Minibinder design against an aromatic-ring-hydroxylating dioxygenase beta subunit

The target is the beta subunit of an aromatic-ring-hydroxylating dioxygenase from Psychrobacter, or possibly one domain of it. The site combines helices, strand and loops, with hydrophobic patches among charged side chains. Every structure and every effect on binding described here is computed, not measured.

Target sequence: MSNDIYVSVSAFIDYENDLLDAKQYDQWLPLWQADGVYVVPIDTSDDDYVSRLNYAYDDADMRRMRVARLMSGESVSVESNGGTIRLTSRLRVNETENNIIEARCALLINESRLGVLKQYVANIDYKLVPNGDSFVIKQKVVKLINAEDYLRTISYIL

Starting binder, 79 residues: SLEKLRIFLITTILEFEGNEENKKEEIELIKKRVKRLKGLSETEKKIIDSVIEFLEEVAKNPEIEYSPDLVLDTIFEKN

Co-folded model of the target and the binder:
């Protein structure tokens, strides 16, 4: 794995995190491959996510619908809108034979809402496809480790 | 498991509530999502069907007030 691909993937993930923390969801949607899937599993017994219970298994239509819900809630009340800081670390990148780049990292999200802090912790698995000088997301799997604290936040994009 | 199913269903109800304008479309997406699930017991299928029927009723009658947790408690207890 070359240092160039590691740096490029790191920059892409940092950019996605910037967009999500800034709530720029209209810029987040184009990051996806048309057939890409956003997955937040409930059942992690195997990786057949399409057949298992998930908090989210979003194709393109469902991602747009999730964004619409989030943007509607953002316009209702400033005081109901939470701020987030996303931290990712321990990035590992593996280039596969199928022009798919596999990346994994840890995720910590701190959300502040109405004076209450919540922390969301997960491992993320990405499948990325090169696209010009950047990437598009073929799959993003967010494996939460303290799920019961996350029910309201699952409507969010992690 | 029934515990994981409850988590899935509470999440589903909350997403349904968040879709103020297109509740019928949300129900069709929920049905599509449910169809792809494999390995469900007959009890789990009945629970899912009951939740979908409830959400269809809410879509027809938006003035219905309900608690997602209480609705799920009732449906799970009956099955």
């Amino acid at each position: 794995m070359s240092n160039d691909i590691y740096v490029s993937v790191s920059a892409f993930i940092d950019y996605e995190n910037d967009l999500l923390d800034a709530k720029q969801y209209d810029q987040w949607l184009p990051l996806w491959q048309a057939d890409g899937v956003y997955v937040v599993p409930i059942d992690t017994s195997d990786d057949d996510y399409v057949s298992r219970l998930n908090y989210a298994y979003d194709d393109a239509d469902m991602r747009r619908m999730r964004v619409a819900r989030l943007m509607s809630g953002e316009s209702v009340s400033v005081e109901s809108n939470g701020g987030t800081i996303r931290l990712t670390s321990r990035l590992r990148v593996n280039e596969t034979e199928n022009n798919i780049i596999e990346a994994r990292c840890a995720l910590l999200i701190n959300e502040s809402r109405l004076g209450v802090l919540k922390q969301y912790v997960a491992n993320i698995d990405y499948k990325l496809v090169p696209n010009g000088d950047s990437f598009v997301i073929k799959q993003k799997v967010v494996k939460l480790i303290n799920a019961e604290d996350y029910l309201r936040t699952i409507s969010y994009i992690l | 498991s029934l515990e994981k199913l409850r988590i899935f269903l509470i999440t589903t109800i909350l997403e349904f509530e968040g879709n103020e304008e297109n509740k019928k479309e949300e129900i069709e997406l929920i049905k599509k999502r449910v169809k792809r699930l494999k390995g469900l017991s007959e009890t789990e299928k009945k629970i899912i069907d009951s939740v979908i029927e409830f959400l269809e009723e809410v879509a027809k009658n938006p003035e219905i007030e309900y608690s997602p947790d209480l609705v799920l408690d009732t449906i799970f207890e009956k099955n």

At the start, the binder's first helix lies against target I42, L53, Y55 and L151, and its second against target V50, M62, M65 and R69. The loop that follows meets target S51, R52 and L53. Each candidate makes one substitution in the binder and is compared with the working design, the best so far, which is initially the starting binder.

1. F8L makes predicted binding much weaker. In the first helix, F8 rests against target L53. The leucine version yields no reliable model of the complex, so its contacts cannot be read. The smaller side chain may fail to fill the space of the aromatic ring, but that is only an inference. F8 stays.

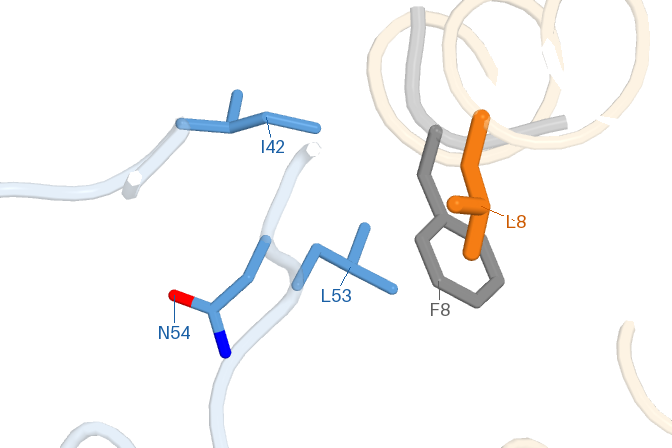
F8L beside target I42, L53 and N54, with the old side chain in gray, the new one in orange and target residues in blue. In every panel, a dashed line is a polar contact in that particular model; the text counts only contacts that most of the models share.

2. With K38P, predicted binding is much weaker. K38, in the loop after the second helix, touches target S51 and forms a backbone-to-backbone hydrogen bond with it. Proline still touches S51, but the bond is gone. Proline has no amide hydrogen to donate and restricts the backbone's shape, and either could explain the loss. K38 is retained.

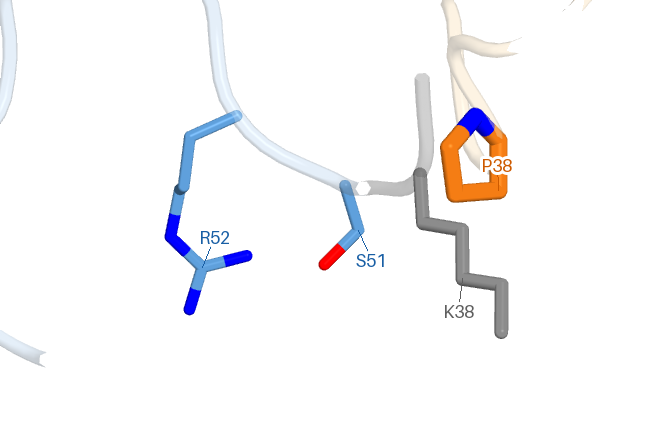
K38P with target S51 and R52.

3. K32Y weakens predicted binding. K32, in the second helix, only grazes target D59, and tyrosine finds no lasting partner. Binder E15 also loses its packing against target R69, and binder E25 against target M65. Removing a positive charge near an aspartate may contribute, so even a marginal contact could have value. The substitution is dropped.

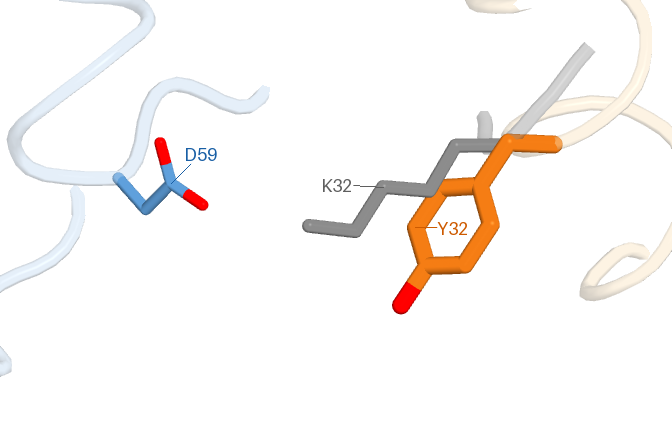
K32Y near target D59.

4. Predicted binding is about the same with L29Y. L29, in the second helix, lies against target M62 and M65, whereas tyrosine keeps only M62. These flexible methionines seem able to accommodate a ring without rewarding it. The working design keeps leucine.

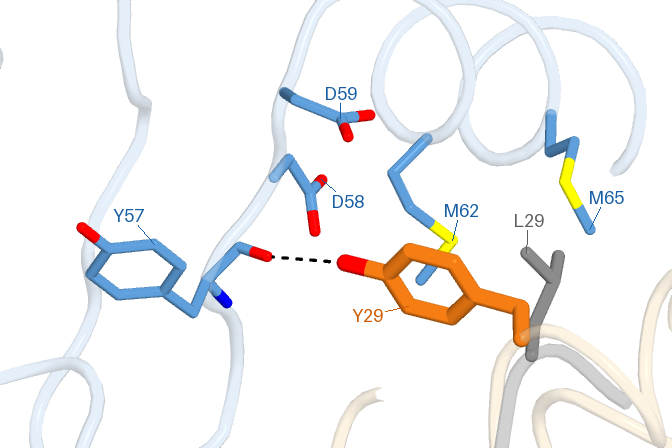
L29Y with target Y57, D58, D59, M62 and M65.

5. L37Y gives much weaker predicted binding. Both side chains at this loop position contact target R52 and L53, but with tyrosine the neighbouring binder K38 loses its backbone hydrogen bond to target S51. The larger ring probably displaces the loop. As in candidate 2, losing this bond accompanies a large setback, and L37 stays.

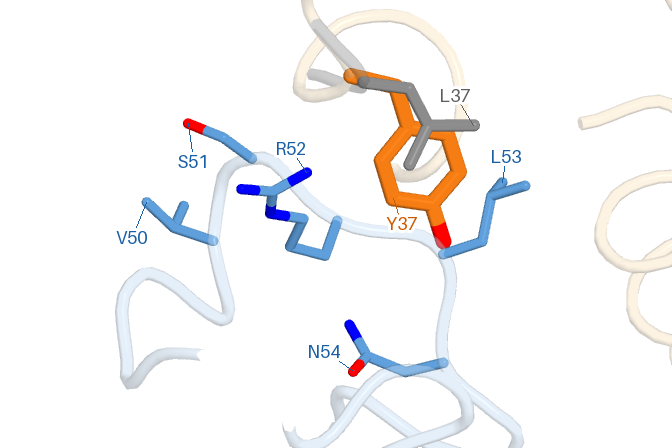
L37Y with target V50, S51, R52, L53 and N54.

6. I7L strengthens predicted binding. In the first helix, I7 contacts target I42 and Y55. Leucine keeps only I42 in this model, while binder N22 gains a contact with target M65. These changes do not clearly explain the gain. Leucine branches farther from the backbone and generally suits a helix better than isoleucine, which may help it settle against this hydrophobic patch. The candidate becomes the working design.

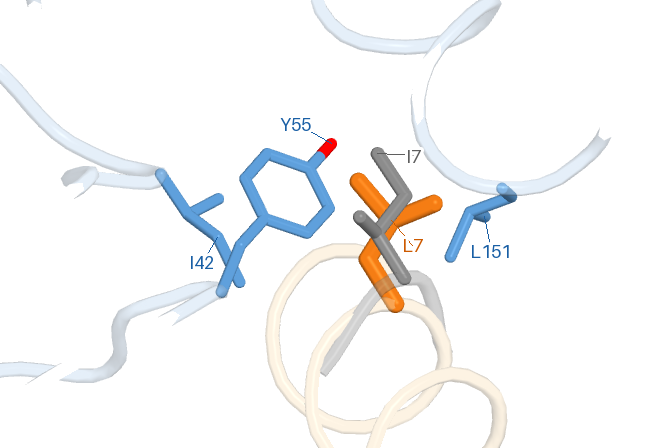
I7L with target I42, Y55 and L151.

7. For G18E, predicted binding is weaker. G18, at the end of the first helix, makes only slight contact with target R69, while glutamate reaches target S155 and forms a hydrogen bond. The new bond evidently does not cover the cost of the change, perhaps because glycine allows a backbone turn that other residues adopt less easily. G18 remains.

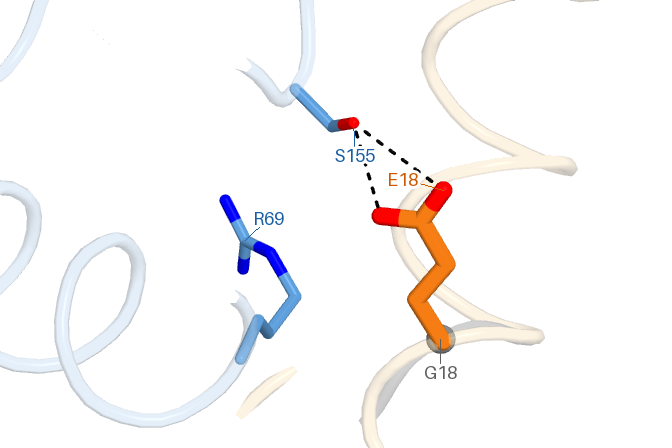
G18E with target R69 and S155.

8. L29A leaves predicted binding essentially unchanged. In the current working design, L29 contacts target D61, M62 and M65, and alanine still reaches the methionines. Binder E26 gains packing against M65 as binder N22 loses it. Together with L29Y, this suggests that side-chain size matters little here, even though the position is in the interface. Leucine is kept.

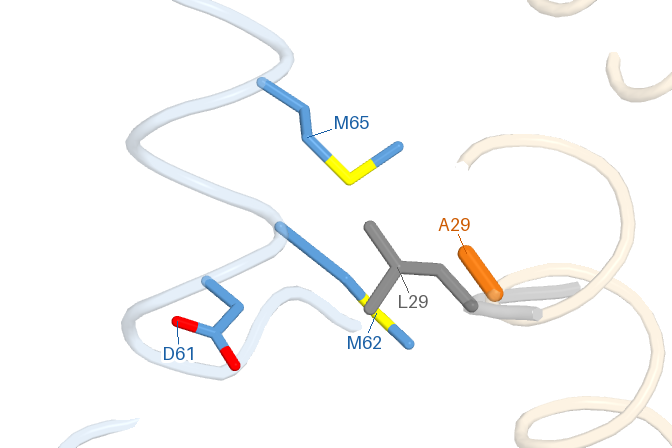
L29A with target D61, M62 and M65.

9. N22E makes predicted binding much weaker. N22, in the loop between the first two helices, rests against target M65, which glutamate hardly reaches. Binder E15 loses its packing against target R69. Elsewhere, target R152 gains a contact with binder L14 and a salt bridge with binder D69, without rescuing the result. The binder may be shifting on the site, or the extra charge may sit poorly among its nearby glutamates. N22 stays.

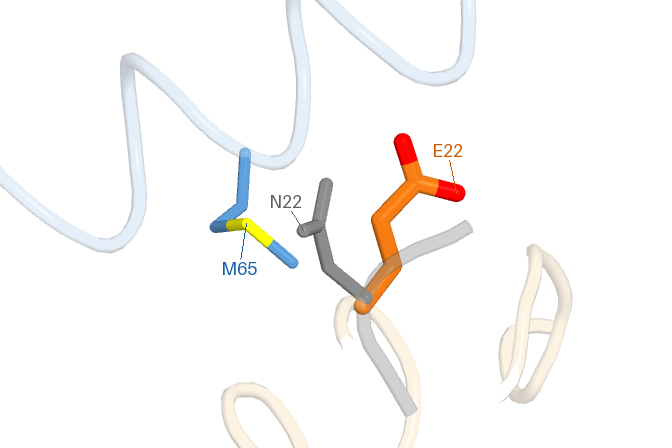
N22E beside target M65.

10. Predicted binding is much weaker with E25V. In the second helix, E25 forms a salt bridge with target R64 and lies against target M65. Valine keeps the methionine contact but cannot pair with arginine, and binder N22 loses its own contact with M65. The missing charge is the likeliest cause, although valine's poorer fit to a helix may add to it. The substitution is discarded.

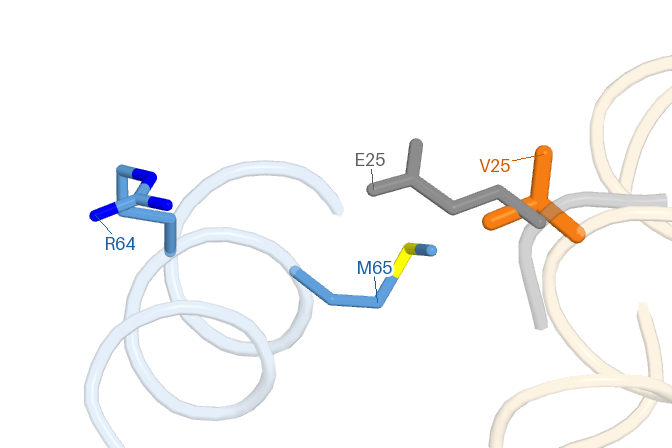
E25V with target R64 and M65.

11. E26D weakens predicted binding. In this working design, E26 of the second helix just brushes target M65, and aspartate is similarly marginal against M65 and R69. Binder E15 loses its packing against target R69, and binder N22 against M65. Since the charge is unchanged, the shorter reach or lower helix preference of aspartate may be responsible. E26 is kept.

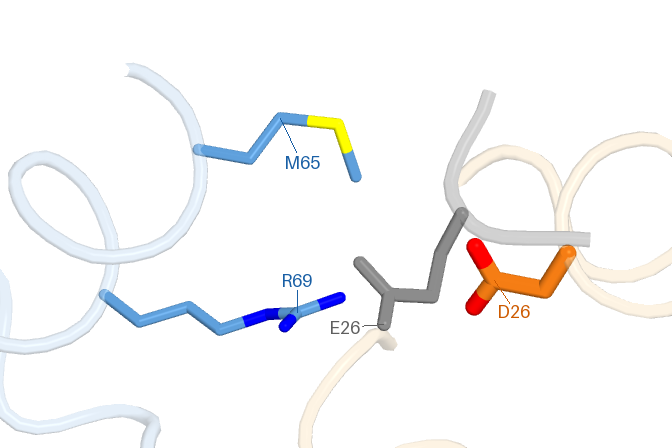
E26D with target M65 and R69.

12. With K38R, predicted binding is weaker. Arginine preserves the positive charge, the contact with target S51 and the backbone hydrogen bond to it. The only loss is distant, between binder N22 and target M65. The local contacts do not explain the result, but they show that keeping the backbone bond is not enough to match lysine, which stays.

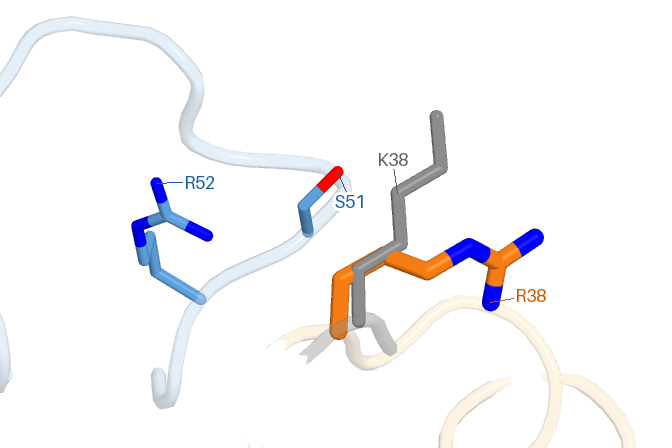
K38R with target S51 and R52.

13. F8L, this time alongside L7, gives much weaker predicted binding. Where phenylalanine sits firmly against target L53, leucine only skims I42, L53 and N54. Binder L37 also loses its contact with target R52. This agrees with candidate 1 and supports the inference that the ring fills a space leucine cannot, perhaps steadying the nearby binder loop as well. F8 is retained.

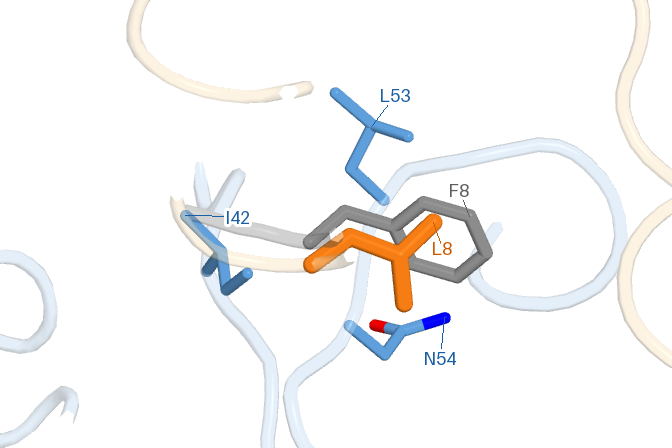
F8L with target I42, L53 and N54.

14. E15A makes predicted binding stronger. E15, in the first helix, forms a salt bridge with target R66 and lies against target R69. Alanine gives these up for faint contacts with target R69 and S155, while binder L14 gains packing against target L151. A small, helix-favoring side chain may let the helix seat better, which could be worth more than the salt bridge. The working design now carries both I7L and E15A.

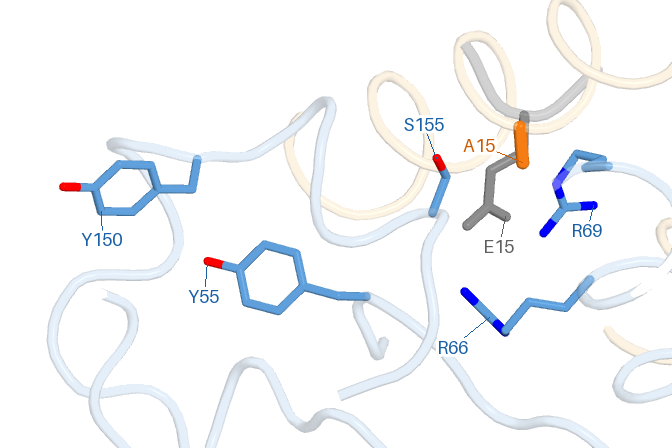
E15A with target Y55, R66, R69, Y150 and S155.

15. G18Q results in weaker predicted binding. In place of glycine's light touch on target R69, glutamine hydrogen-bonds to target S155 and the backbone of R152, and lies against Y156. Binder K32 also gains a contact with target M62. However, binder L7 loses target L151, and binder R33 loses its hydrogen bonds to the backbone of target Y49 and V50. Both glutamate and neutral glutamine fall short, which points to size or backbone shape more than charge. G18 stays.

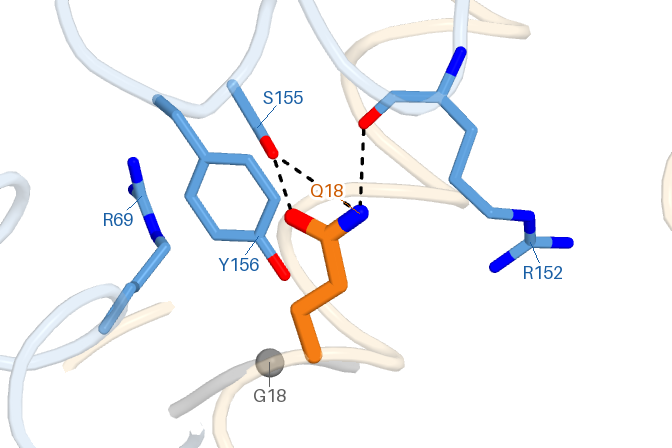
G18Q with target R69, R152, S155 and Y156.

16. R36E has no appreciable effect on predicted binding. At the end of the second helix, arginine and glutamate both lie against target V50. The contact probably uses the nonpolar stem they share, which would explain why reversing the charge matters so little. The working design keeps R36.

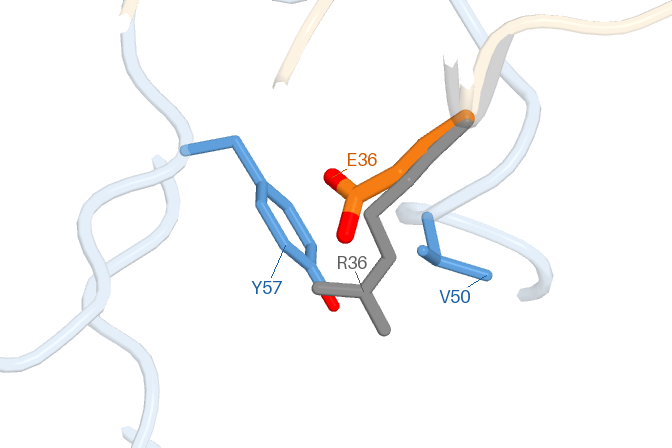
R36E with target V50 and Y57.

17. With L5W, predicted binding is much weaker. Leucine and tryptophan both contact target L53 from the first helix, but the surroundings change. Binder R33 loses its hydrogen bonds to the backbone of target Y49, V50 and R52, and instead bonds to the backbone of N54. Both R33 and binder K32 gain contact with target M62. The bulky ring seems to push R33 into a less favorable arrangement. L5 remains.

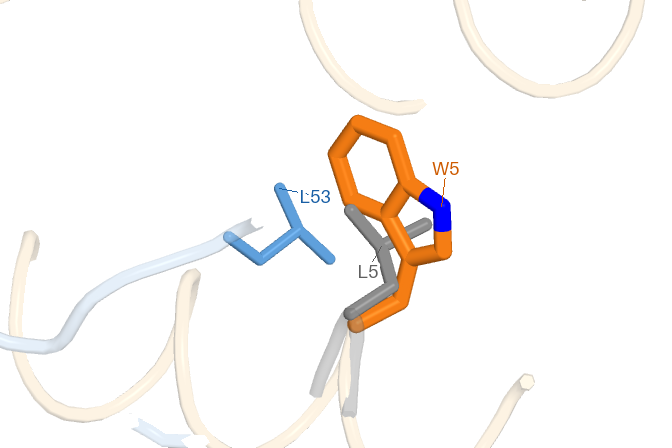
L5W beside target L53.

18. A15V makes predicted binding much weaker. Alanine lightly touches target R69 and S155, and valine is just as marginal against R69 and I154. Farther away, binder L7 loses target L151 and binder L29 loses target D61. Valine branches right beside the backbone and is less comfortable in a helix, so it may disturb how the binder sits. A15 is kept.

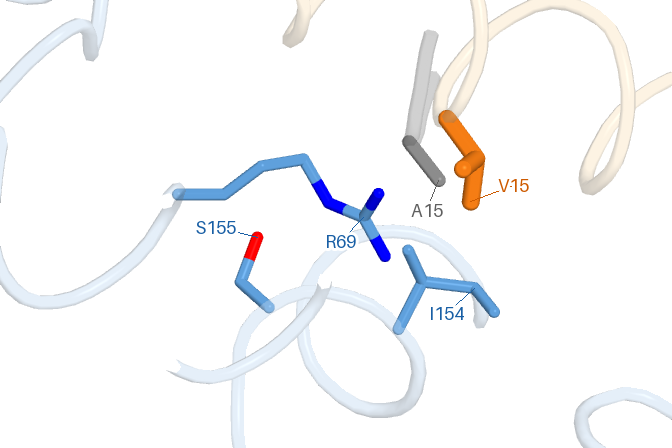
A15V with target R69, I154 and S155.

19. Predicted binding is weaker with A15K. Lysine goes beyond alanine's faint contacts, lying against target R69 and hydrogen-bonding to the backbone of target Y55. It also brings a positive charge close to target R66, and binder L14 loses its packing against target L151. Repulsion may contribute, but glutamate also trails alanine, so a preference for a small side chain better fits all the variants. A15 stays.

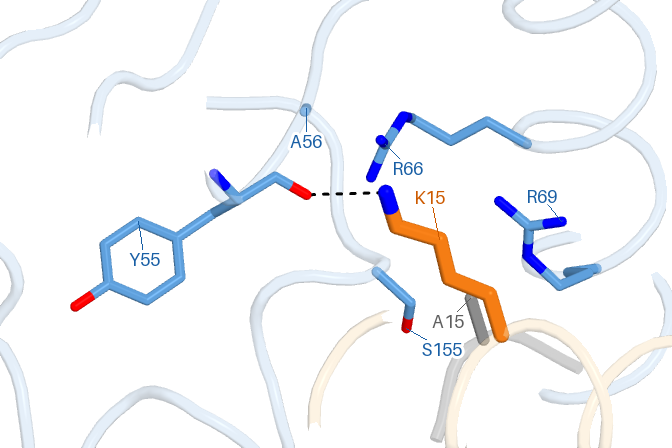
A15K with target Y55, A56, R66, R69 and S155.

The best design overall is candidate 14, carrying I7L and E15A. Its predicted binding is much stronger than that of the starting binder, and its interface is modelled with confidence.

Final sequence: SLEKLRLFLITTILAFEGNEENKKEEIELIKKRVKRLKGLSETEKKIIDSVIEFLEEVAKNPEIEYSPDLVLDTIFEKN

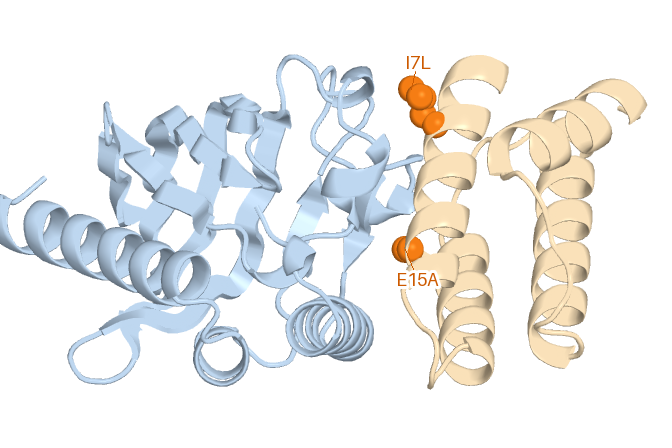
The whole final complex, with the target in pale blue, the binder in pale orange and the side chains that differ from the start as orange spheres.

Against this target, the predictions favor a closely fitted hydrophobic face on the first helix. Binder L5 and F8 meet target L53, with leucine preferred to tryptophan at 5 and phenylalanine to leucine at 8. In the final model, binder L7 reaches target I42, Y55, E148 and L151, and binder I10, T11 and L14 also cover L151. Alanine at 15 and glycine at 18 do better than every larger residue tried, including those that add a hydrogen bond or salt bridge.

Around that face, the predictions favor glutamate at binder 25 opposite target R64, glutamate at 26 near R69, lysine at 32 near D59, and asparagine at 22 against M65. Binder R33 bonds to the backbone of target Y49, V50 and R52, and binder L37 and K38 form a loop that hydrogen-bonds to the backbone of target S51. R33 itself is never substituted, nor are binder K4 and E17, which form salt bridges with target D43 and R152, so their importance is less certain. Positions 29 and 36 tolerate the changes tried.

The predictions argue against large rings at binder 5 and 37, proline or arginine at 38, and added bulk at 15 or 18. A new contact is best judged by what happens to the rest of the interface when it forms.